# Nanobody design against Salmonella Primosomal protein 1

A tyrosine on one of the helices of Primosomal protein 1, from Salmonella enterica, is the landmark of this site. All three CDR loops of the starting nanobody (VHH) meet at its ring. Every structure and binding effect described here comes from computation, not from experiment.

Target sequence: IPCGKFAMYPAWQPDADFQRQAALWGVALREPVTAEELAAFIAYWQAEGKVFHHIQWQQKLARSVQISRSSNGGMPQRDINSVSEPDNHIPPGFRGHHHHHH

Starting nanobody: QVQLQESGGGLVQAGGSLRLSCATSTHLSSLKAVAWFRQAPGKEREFVAVLKIRKGKTDYANSVKNRFTISRDNAKNTVYLQMNSLKPEDTAVYYCAAMERSPDDDPESLKLNWGQGTQVTVSS

Predicted complex (target, then binder):
């Protein structure tokens, strides 16, 4: 992890105790951050090019994950959407996952 | 919540081309970015391409640079992934992801939504 402020980069990882740190910031994550959530966060911010300290990056990640999960009962979208049901408004032939993860 | 639907996947011979579509349920202008990811059997989902909506800036994974192009059609609320010179290692389920802003939240926070995926199979 670079010292000081740095731009987002592909290999960036939050601290191992990120879920505990997020709770101290008032962000209670029901599940750990998924690889998919982290990858999407990195892709966006890498393209943006802004610089922040590591702790600021972690605070942004916590908020972004919390907001993304808020429309899904606090759960990661992919964990729940890996089950067999089509959503009401999703066209036929879309489903890649089914209820084999729960 | 933004709904996403991928389409355009299929079976293609190596060296061929496909164009994937990601239709969104909202105007693209309400999104910060749309990205493509892919997941091959037994592997982690990996980044492919991203389009920043307001700035129009694009970025690509090194493995697809100069072969894939991300673009958009604002009138159809659709983002595309043009895939040329396809290789067997491009075989994967391709997912689009939308990153929207929330009016009631920190402007630097991201709200992530995934589509359900479309299969691309490249035969040798």
């Amino acid at each position: 992890i670079p010292c000081g402020k740095f731009a987002m980069y592909p290999a960036w990882q939050p601290d191992a105790d990120f879920q505990r740190q997020a709770a101290l910031w008032g962000v209670a994550l029901r599940e750990p951050v998924t690889a998919e959530e982290l990858a999407a966060f990195i892709a966006y911010w890498q393209a943006e090019g802004k610089v922040f300290h590591h702790i600021q990056w972690q605070q942004k990640l916590a908020r972004s994950v919390q907001i993304s999960r808020s429309s899904n009962g606090g759960m990661p979208q992919r964990d729940i959407n890996s089950v067999s049901e089509p959503d009401n408004h999703i066209p036929p032939g879309f489903r890649g996952h089914h209820h084999h993860h729960h | 919540q933004v709904q996403l639907q991928e389409s355009g996947g299929g079976l293609v011979q190596a060296g061929g081309s496909l164009r994937l579509s990601c239709a969104t349920s909202t105007h693209l202008s309400s999104l910060k970015a749309v990205a493509w990811f892919r997941q091959a059997p037994g592997k982690e989902r990996e980044f492919v391409a991203v389009l920043k909506i307001r700035k129009g800036k694009t970025d690509y994974a090194n493995s697809v640079k100069n072969r894939f192009t991300i673009s958009r059609d604002n009138a159809k609320n659709t983002v595309y992934l043009q895939m040329n010179s396809l290789k067997p290692e491009d075989t994967a389920v391709y997912y689009c992801a939308a990153m929207e802003r929330s009016p009631d939240d920190d402007p630097e926070s991201l709200k992530l939504n995934w589509g359900q995926g479309t299969q691309v199979t490249v035969s040798s």

Numbering runs sequentially along each chain, with no antibody scheme. The tyrosine is target Tyr44, on a helix that also presents Ala40, Ala47 and Glu48. Another helix carries Lys60, Arg63, Ser64, Ile67 and Ser68. Each round makes one mutation in the parent, the best nanobody up to that point.

## The Tyr44 helix

Round 1. Once Met99Phe is introduced in CDR3, the predicted interaction strengthens greatly. Both side chains lie against target Ala40 and Tyr44, but a rigid aromatic ring probably fills this nonpolar spot better than a flexible methionine. The nanobody shifts, bringing its Trp114 onto target Ala40 and drawing its Gln1 off target Ser71. The variant becomes the parent.

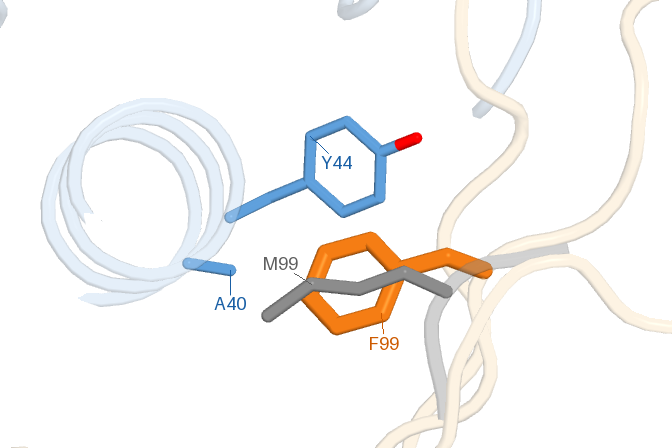
Met99Phe beside target Ala40 and Tyr44, with the old side chain in gray, the new one in orange and target residues in blue. Only one of the repeated predictions is pictured each time, with dashes for its possible hydrogen bonds; the description keeps to bonds found in a majority of the models.

Round 2. The Lys55Arg variant, changed in CDR2, is much like the parent in predicted binding. The lysine has no steady partner and the arginine only grazes target Glu48, so little changes locally. A salt bridge appears between binder Asp106 and target Arg63, without evident benefit. Lys55 stays.

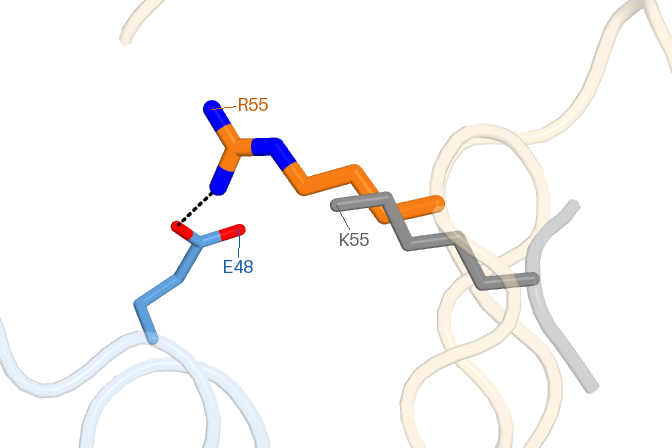
Lys55Arg near target Glu48.

## CDR3 along both helices, and the CDR2 rim

Round 3. Taken on its own, Ser109Tyr appears to favor binding in the model. The CDR3 serine only brushes target Arg63, Ser64 and Ile67, whereas the tyrosine rests against Ile67, plausibly covering its greasy surface. Binder Leu110 gains contact with target Ser64 and loses a backbone hydrogen bond to Ser68. Tyr109 joins Phe99 in the parent.

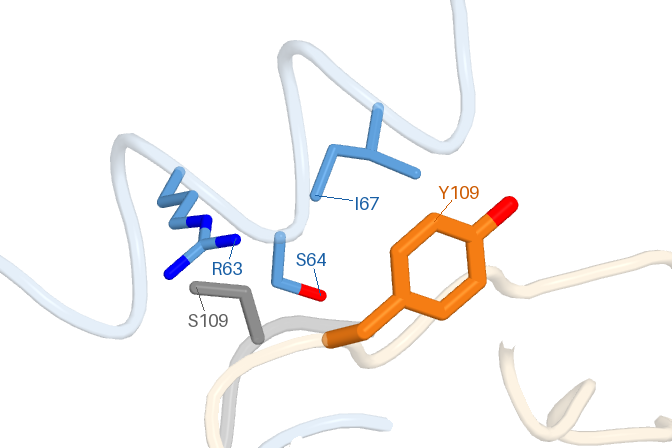
Ser109Tyr with target Arg63, Ser64 and Ile67.

Round 4. With Leu112Phe in CDR3, the modelled complex holds about as well as before. The ring keeps the leucine's contacts with target Glu37 and Ala40, and the backbone hydrogen bond to Ser68 survives. Extra packing against Ser68, and between binder Phe37 and target Ala43, brings no clear return. Leu112 is retained.

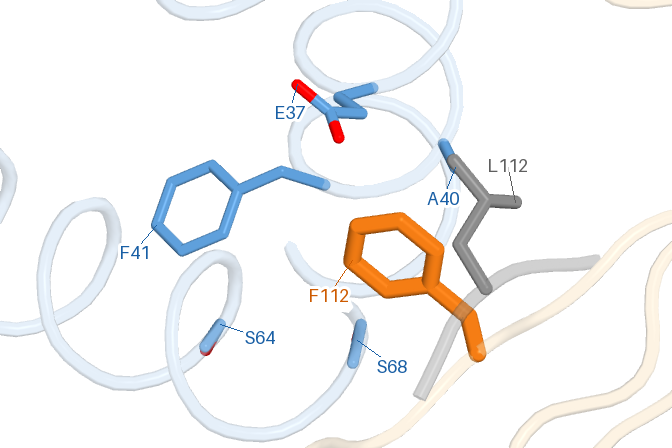
Leu112Phe among target Glu37, Ala40, Phe41, Ser64 and Ser68.

Round 5. What Lys55Arg does to the predicted binding of the Tyr109 parent is essentially nothing. Neither side chain holds a steady contact here, and both offer the same positive charge. The parent is unchanged.

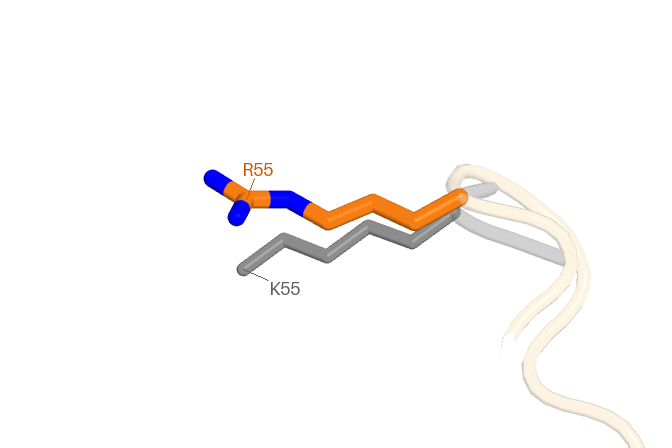
Lys55Arg, with no target residue close enough to draw.

Round 6. The predicted outcome for Lys111Trp in CDR3, compared with the parent, is a large loss. The lysine lies along target Ile67, but the tryptophan variant cannot be placed reliably, so its contacts are unknown. The indole may be too bulky for a spot occupied by a slim chain. Lys111 stays.

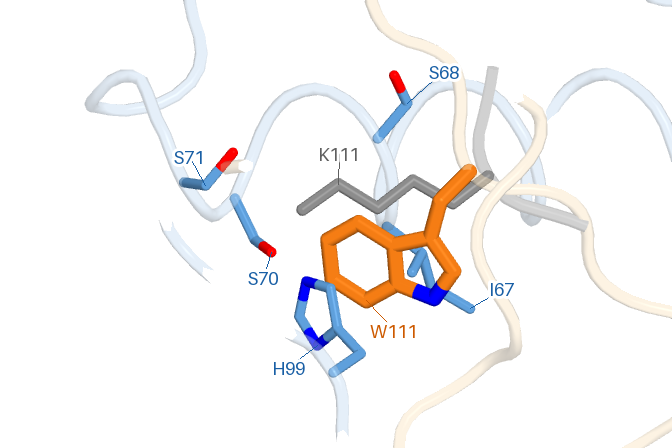
Lys111Trp near target Ile67, Ser68, Ser70 and Ser71.

Round 7. Once Phe99Met restores the original residue, the predicted interaction weakens sharply. Methionine still reaches target Ala40 and Tyr44, but the nanobody adopts a different pose. This agrees with round 1 and suggests that the ring helps seat the whole binder. Phe99 is kept.

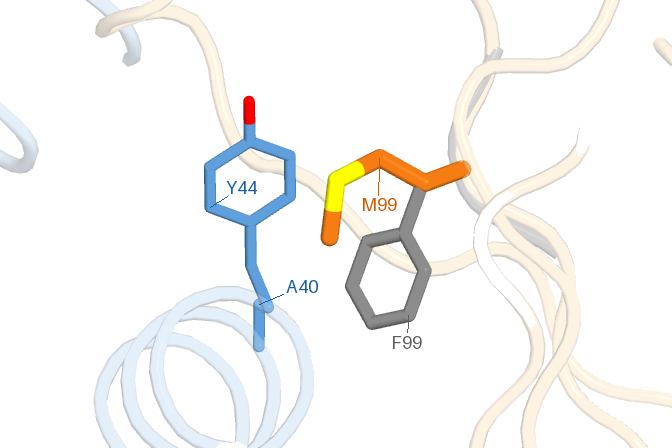
Phe99Met at target Ala40 and Tyr44, with the old binder laid onto the new pose.

Round 8. The Asp106Glu variant is predicted to be a far weaker binder than the parent. The CDR3 aspartate makes glancing contact with target Arg63, and the longer glutamate finds no steady partner. Binder Leu110 trades its packing against target Ser64 for a backbone hydrogen bond to Ser68. These small changes do not explain so large a drop. Asp106 remains.

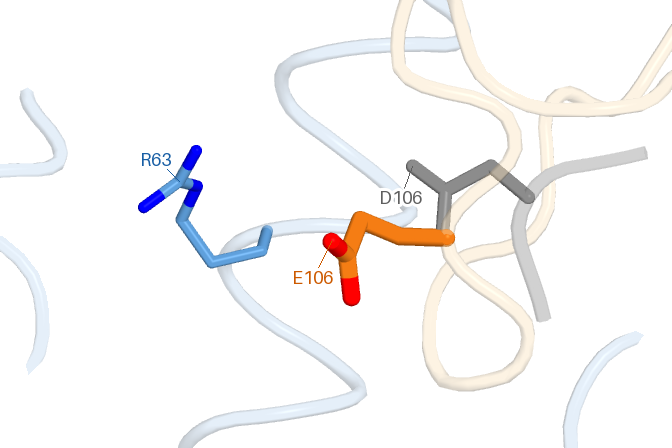
Asp106Glu near target Arg63.

Round 9. By itself, Phe99Ser appears to disfavor binding strongly in the model, which finds no dependable pose for the variant. A small polar serine presumably cannot cover target Ala40 and Tyr44 as the ring does. The parent keeps Phe99.

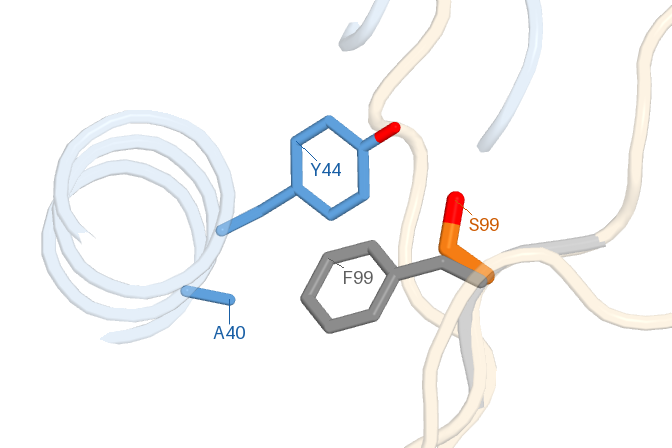
Phe99Ser at target Ala40 and Tyr44, with the variant laid onto the earlier design's pose.

Round 10. Owing to Lys111Val, the modelled complex weakens greatly, and the mutation is dropped. Valine still touches target Ile67, but the pose shifts. Binder Tyr109 leaves Ile67 for target Lys60 and Arg63, binder Pro103 moves onto Ile67, and binder Leu110 loses target Ser64. A short, branched residue seems unable to preserve the loop's arrangement.

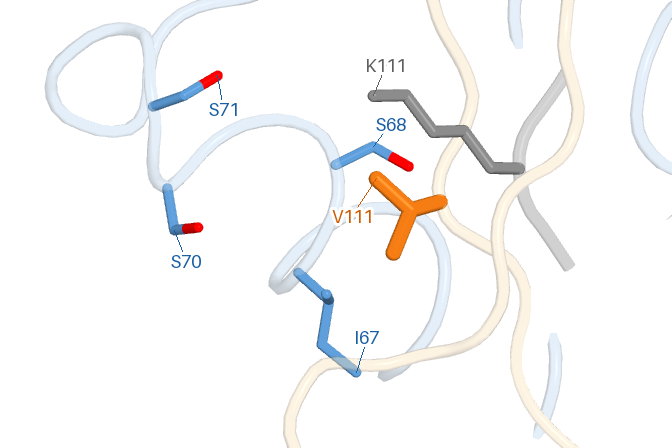
Lys111Val with target Ile67, Ser68, Ser70 and Ser71.

Round 11. What Lys111Tyr does to predicted binding is reduce it severely. The lysine's fit against target Ile67 gives way to a complex too uncertain to interpret. Since two aromatics and a small aliphatic all fare badly, the position probably needs lysine's length, flexibility or charged tip. Lys111 is retained.

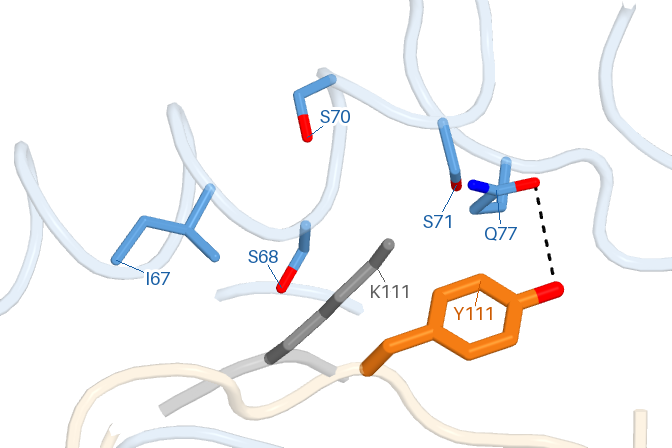
Lys111Tyr near target Ile67, Ser68, Ser70, Ser71 and Gln77.

Round 12. The computed outcome for Leu110Ile, set against the parent, is a heavy loss. This CDR3 leucine spans both helices, touching target Tyr44, Trp45 and Ser64. Isoleucine keeps only Tyr44 and the backbone hydrogen bond to Ser64, perhaps because it branches too near the backbone to reach as far. New contacts elsewhere, including a salt bridge from binder Asp104 to target Arg63, do not compensate. Leu110 stays.

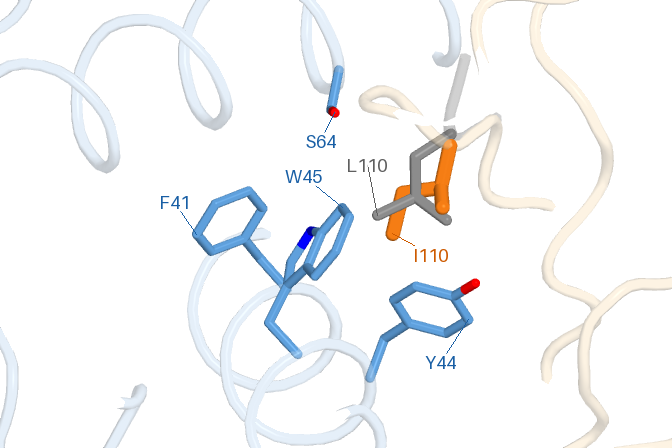
Leu110Ile among target Phe41, Tyr44, Trp45 and Ser64.

Round 13. Once Leu112Ser is introduced, the predicted interaction weakens greatly. Serine only skims target Ser68 and Gln77, giving up the packing against Glu37 and Ala40 and the backbone hydrogen bond to Ser68. Binder Leu110 gains target Phe41 but loses Trp45 and its hydrogen bond to Ser64. Nonpolar bulk at 112 seems to steady this stretch of CDR3, and the leucine is kept.

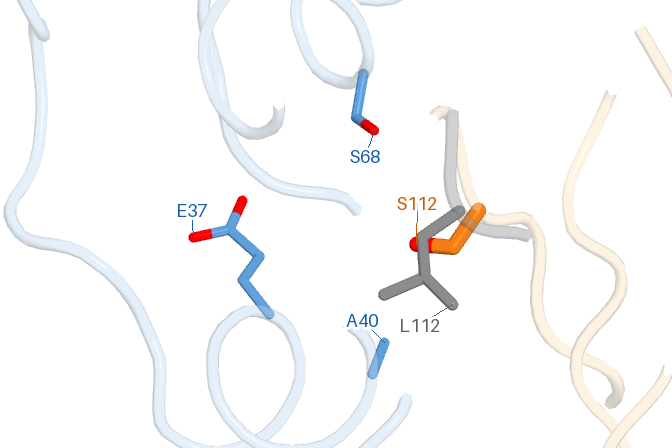
Leu112Ser near target Glu37, Ala40 and Ser68.

## From Glu48 back along the helix to Glu37

Round 14. The Lys32Leu variant, changed in CDR1, is a much weaker predicted binder than the parent. Lysine lies against target Tyr44, and leucine touches Ala47 and Glu48 as well. However, the pose shifts and binder Leu112 loses target Glu37, so the local gain may cost fit elsewhere. Lys32 remains.

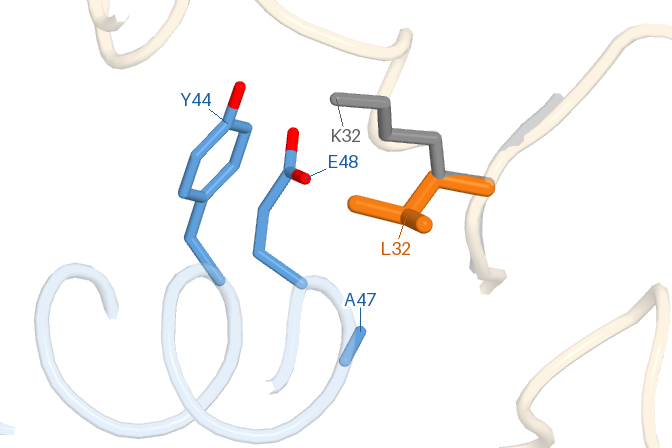
Lys32Leu with target Tyr44, Ala47 and Glu48, with the old binder laid onto the new pose.

Round 15. Taken alone, Lys32Trp appears to disfavor modelled binding strongly. Tryptophan meets target Ala47 and Glu48 in a different pose, abandoning Tyr44. Both replacements at 32 remove a charge and move the nanobody, suggesting that a slender cationic chain suits this place beside the aromatic ring. The parent is unchanged.

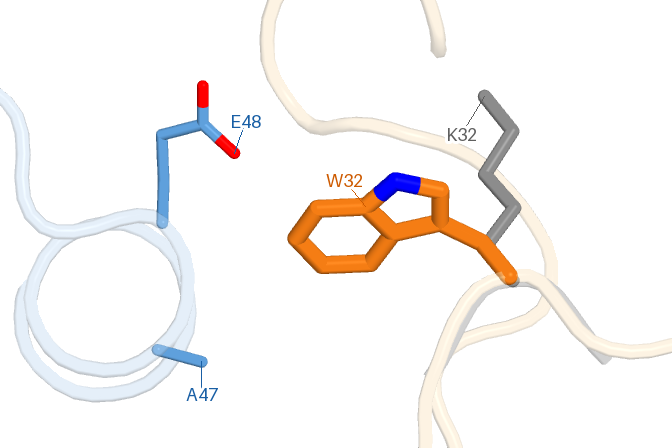
Lys32Trp at target Ala47 and Glu48, with the old binder laid onto the new pose.

Round 16. Owing to Lys52Leu in CDR2, the modelled complex strengthens. The lysine touches target Tyr44 and forms a salt bridge with Glu48, while leucine lies against both and adds Ala47. Binder Lys55 now pairs with Glu48, so the nanobody probably gains nonpolar cover without giving up the charge pair. Binder Lys57 also settles against target Ala47, and binder Glu108 against target Arg63. The variant becomes the parent.

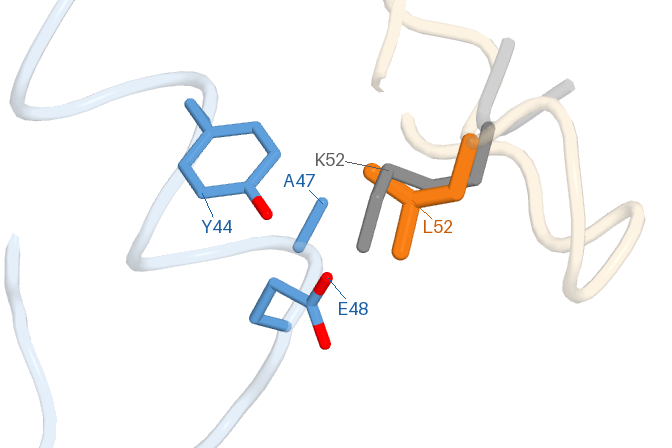
Lys52Leu with target Tyr44, Ala47 and Glu48.

Round 17. What Leu112Pro does to predicted binding, relative to this parent, is cut it sharply. Proline retains target Ala40 but loses Glu37 and the backbone hydrogen bond to Ser68, plausibly because it is compact and has no amide hydrogen. The pose shifts, separating binder Phe37 from target Ala40 and binder Arg45 from target Glu36. New contacts around target Ala47 and Glu48 do not make up for this. Leu112 stays.

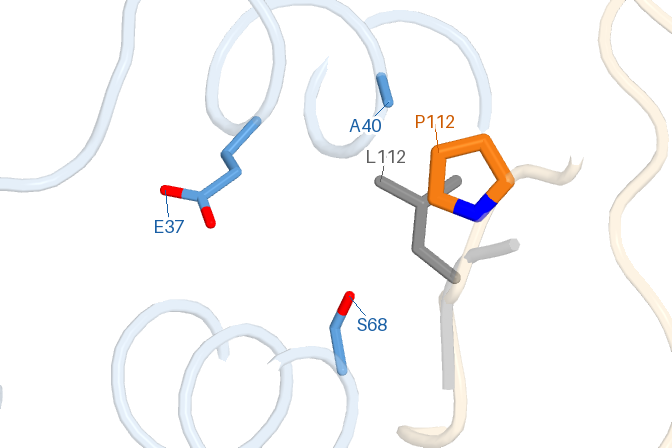
Leu112Pro near target Glu37, Ala40 and Ser68.

## The whole interface

The best design is Lys52Leu/Met99Phe/Ser109Tyr. It is predicted to bind far better than the starting nanobody, with a confidently modelled interface.

Final nanobody: QVQLQESGGGLVQAGGSLRLSCATSTHLSSLKAVAWFRQAPGKEREFVAVLLIRKGKTDYANSVKNRFTISRDNAKNTVYLQMNSLKPEDTAVYYCAAFERSPDDDPEYLKLNWGQGTQVTVSS

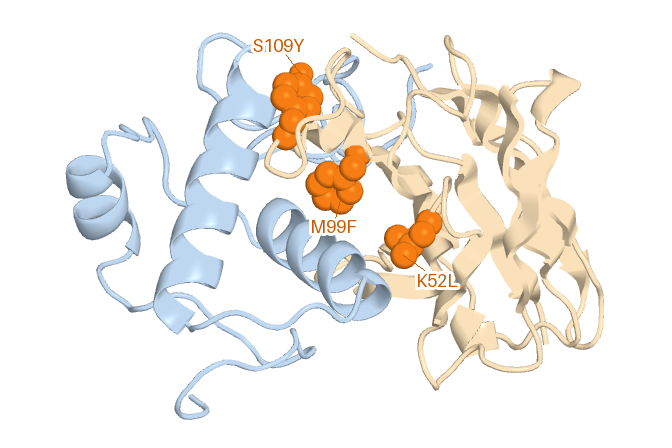
The final complex, with the target in pale blue, the binder in pale orange and the side chains that differ from the start as orange spheres.

The predictions favor close nonpolar cover around target Tyr44: phenylalanine at binder position 99 over Ala40 and Tyr44, leucine at 52 toward Ala47, and leucine at 110 reaching Phe41, Trp45 and Ser64. Position 112 suits a large hydrophobe, leucine or phenylalanine, whose backbone can hydrogen-bond to target Ser68. Tyrosine at 109 covers target Ile67.

They also favor keeping the binder's Asp106, Lys32 and Lys111, the last of which hydrogen-bonds to target Ser71 and the Ile67 backbone in the final model. Binder Lys55 and Glu108 pair with target Glu48 and Lys60. Framework residues Phe37, Arg45, Phe47 and Trp114 also line the interface, though their importance is untested.

The changes to avoid, on these predictions, are methionine or serine at 99, isoleucine at 110, serine or proline at 112, glutamate at 106, and hydrophobic or aromatic replacements at 32 and 111. Extra contacts count for little in these models when they come at the expense of the grip on Tyr44, Ala40 and Ile67.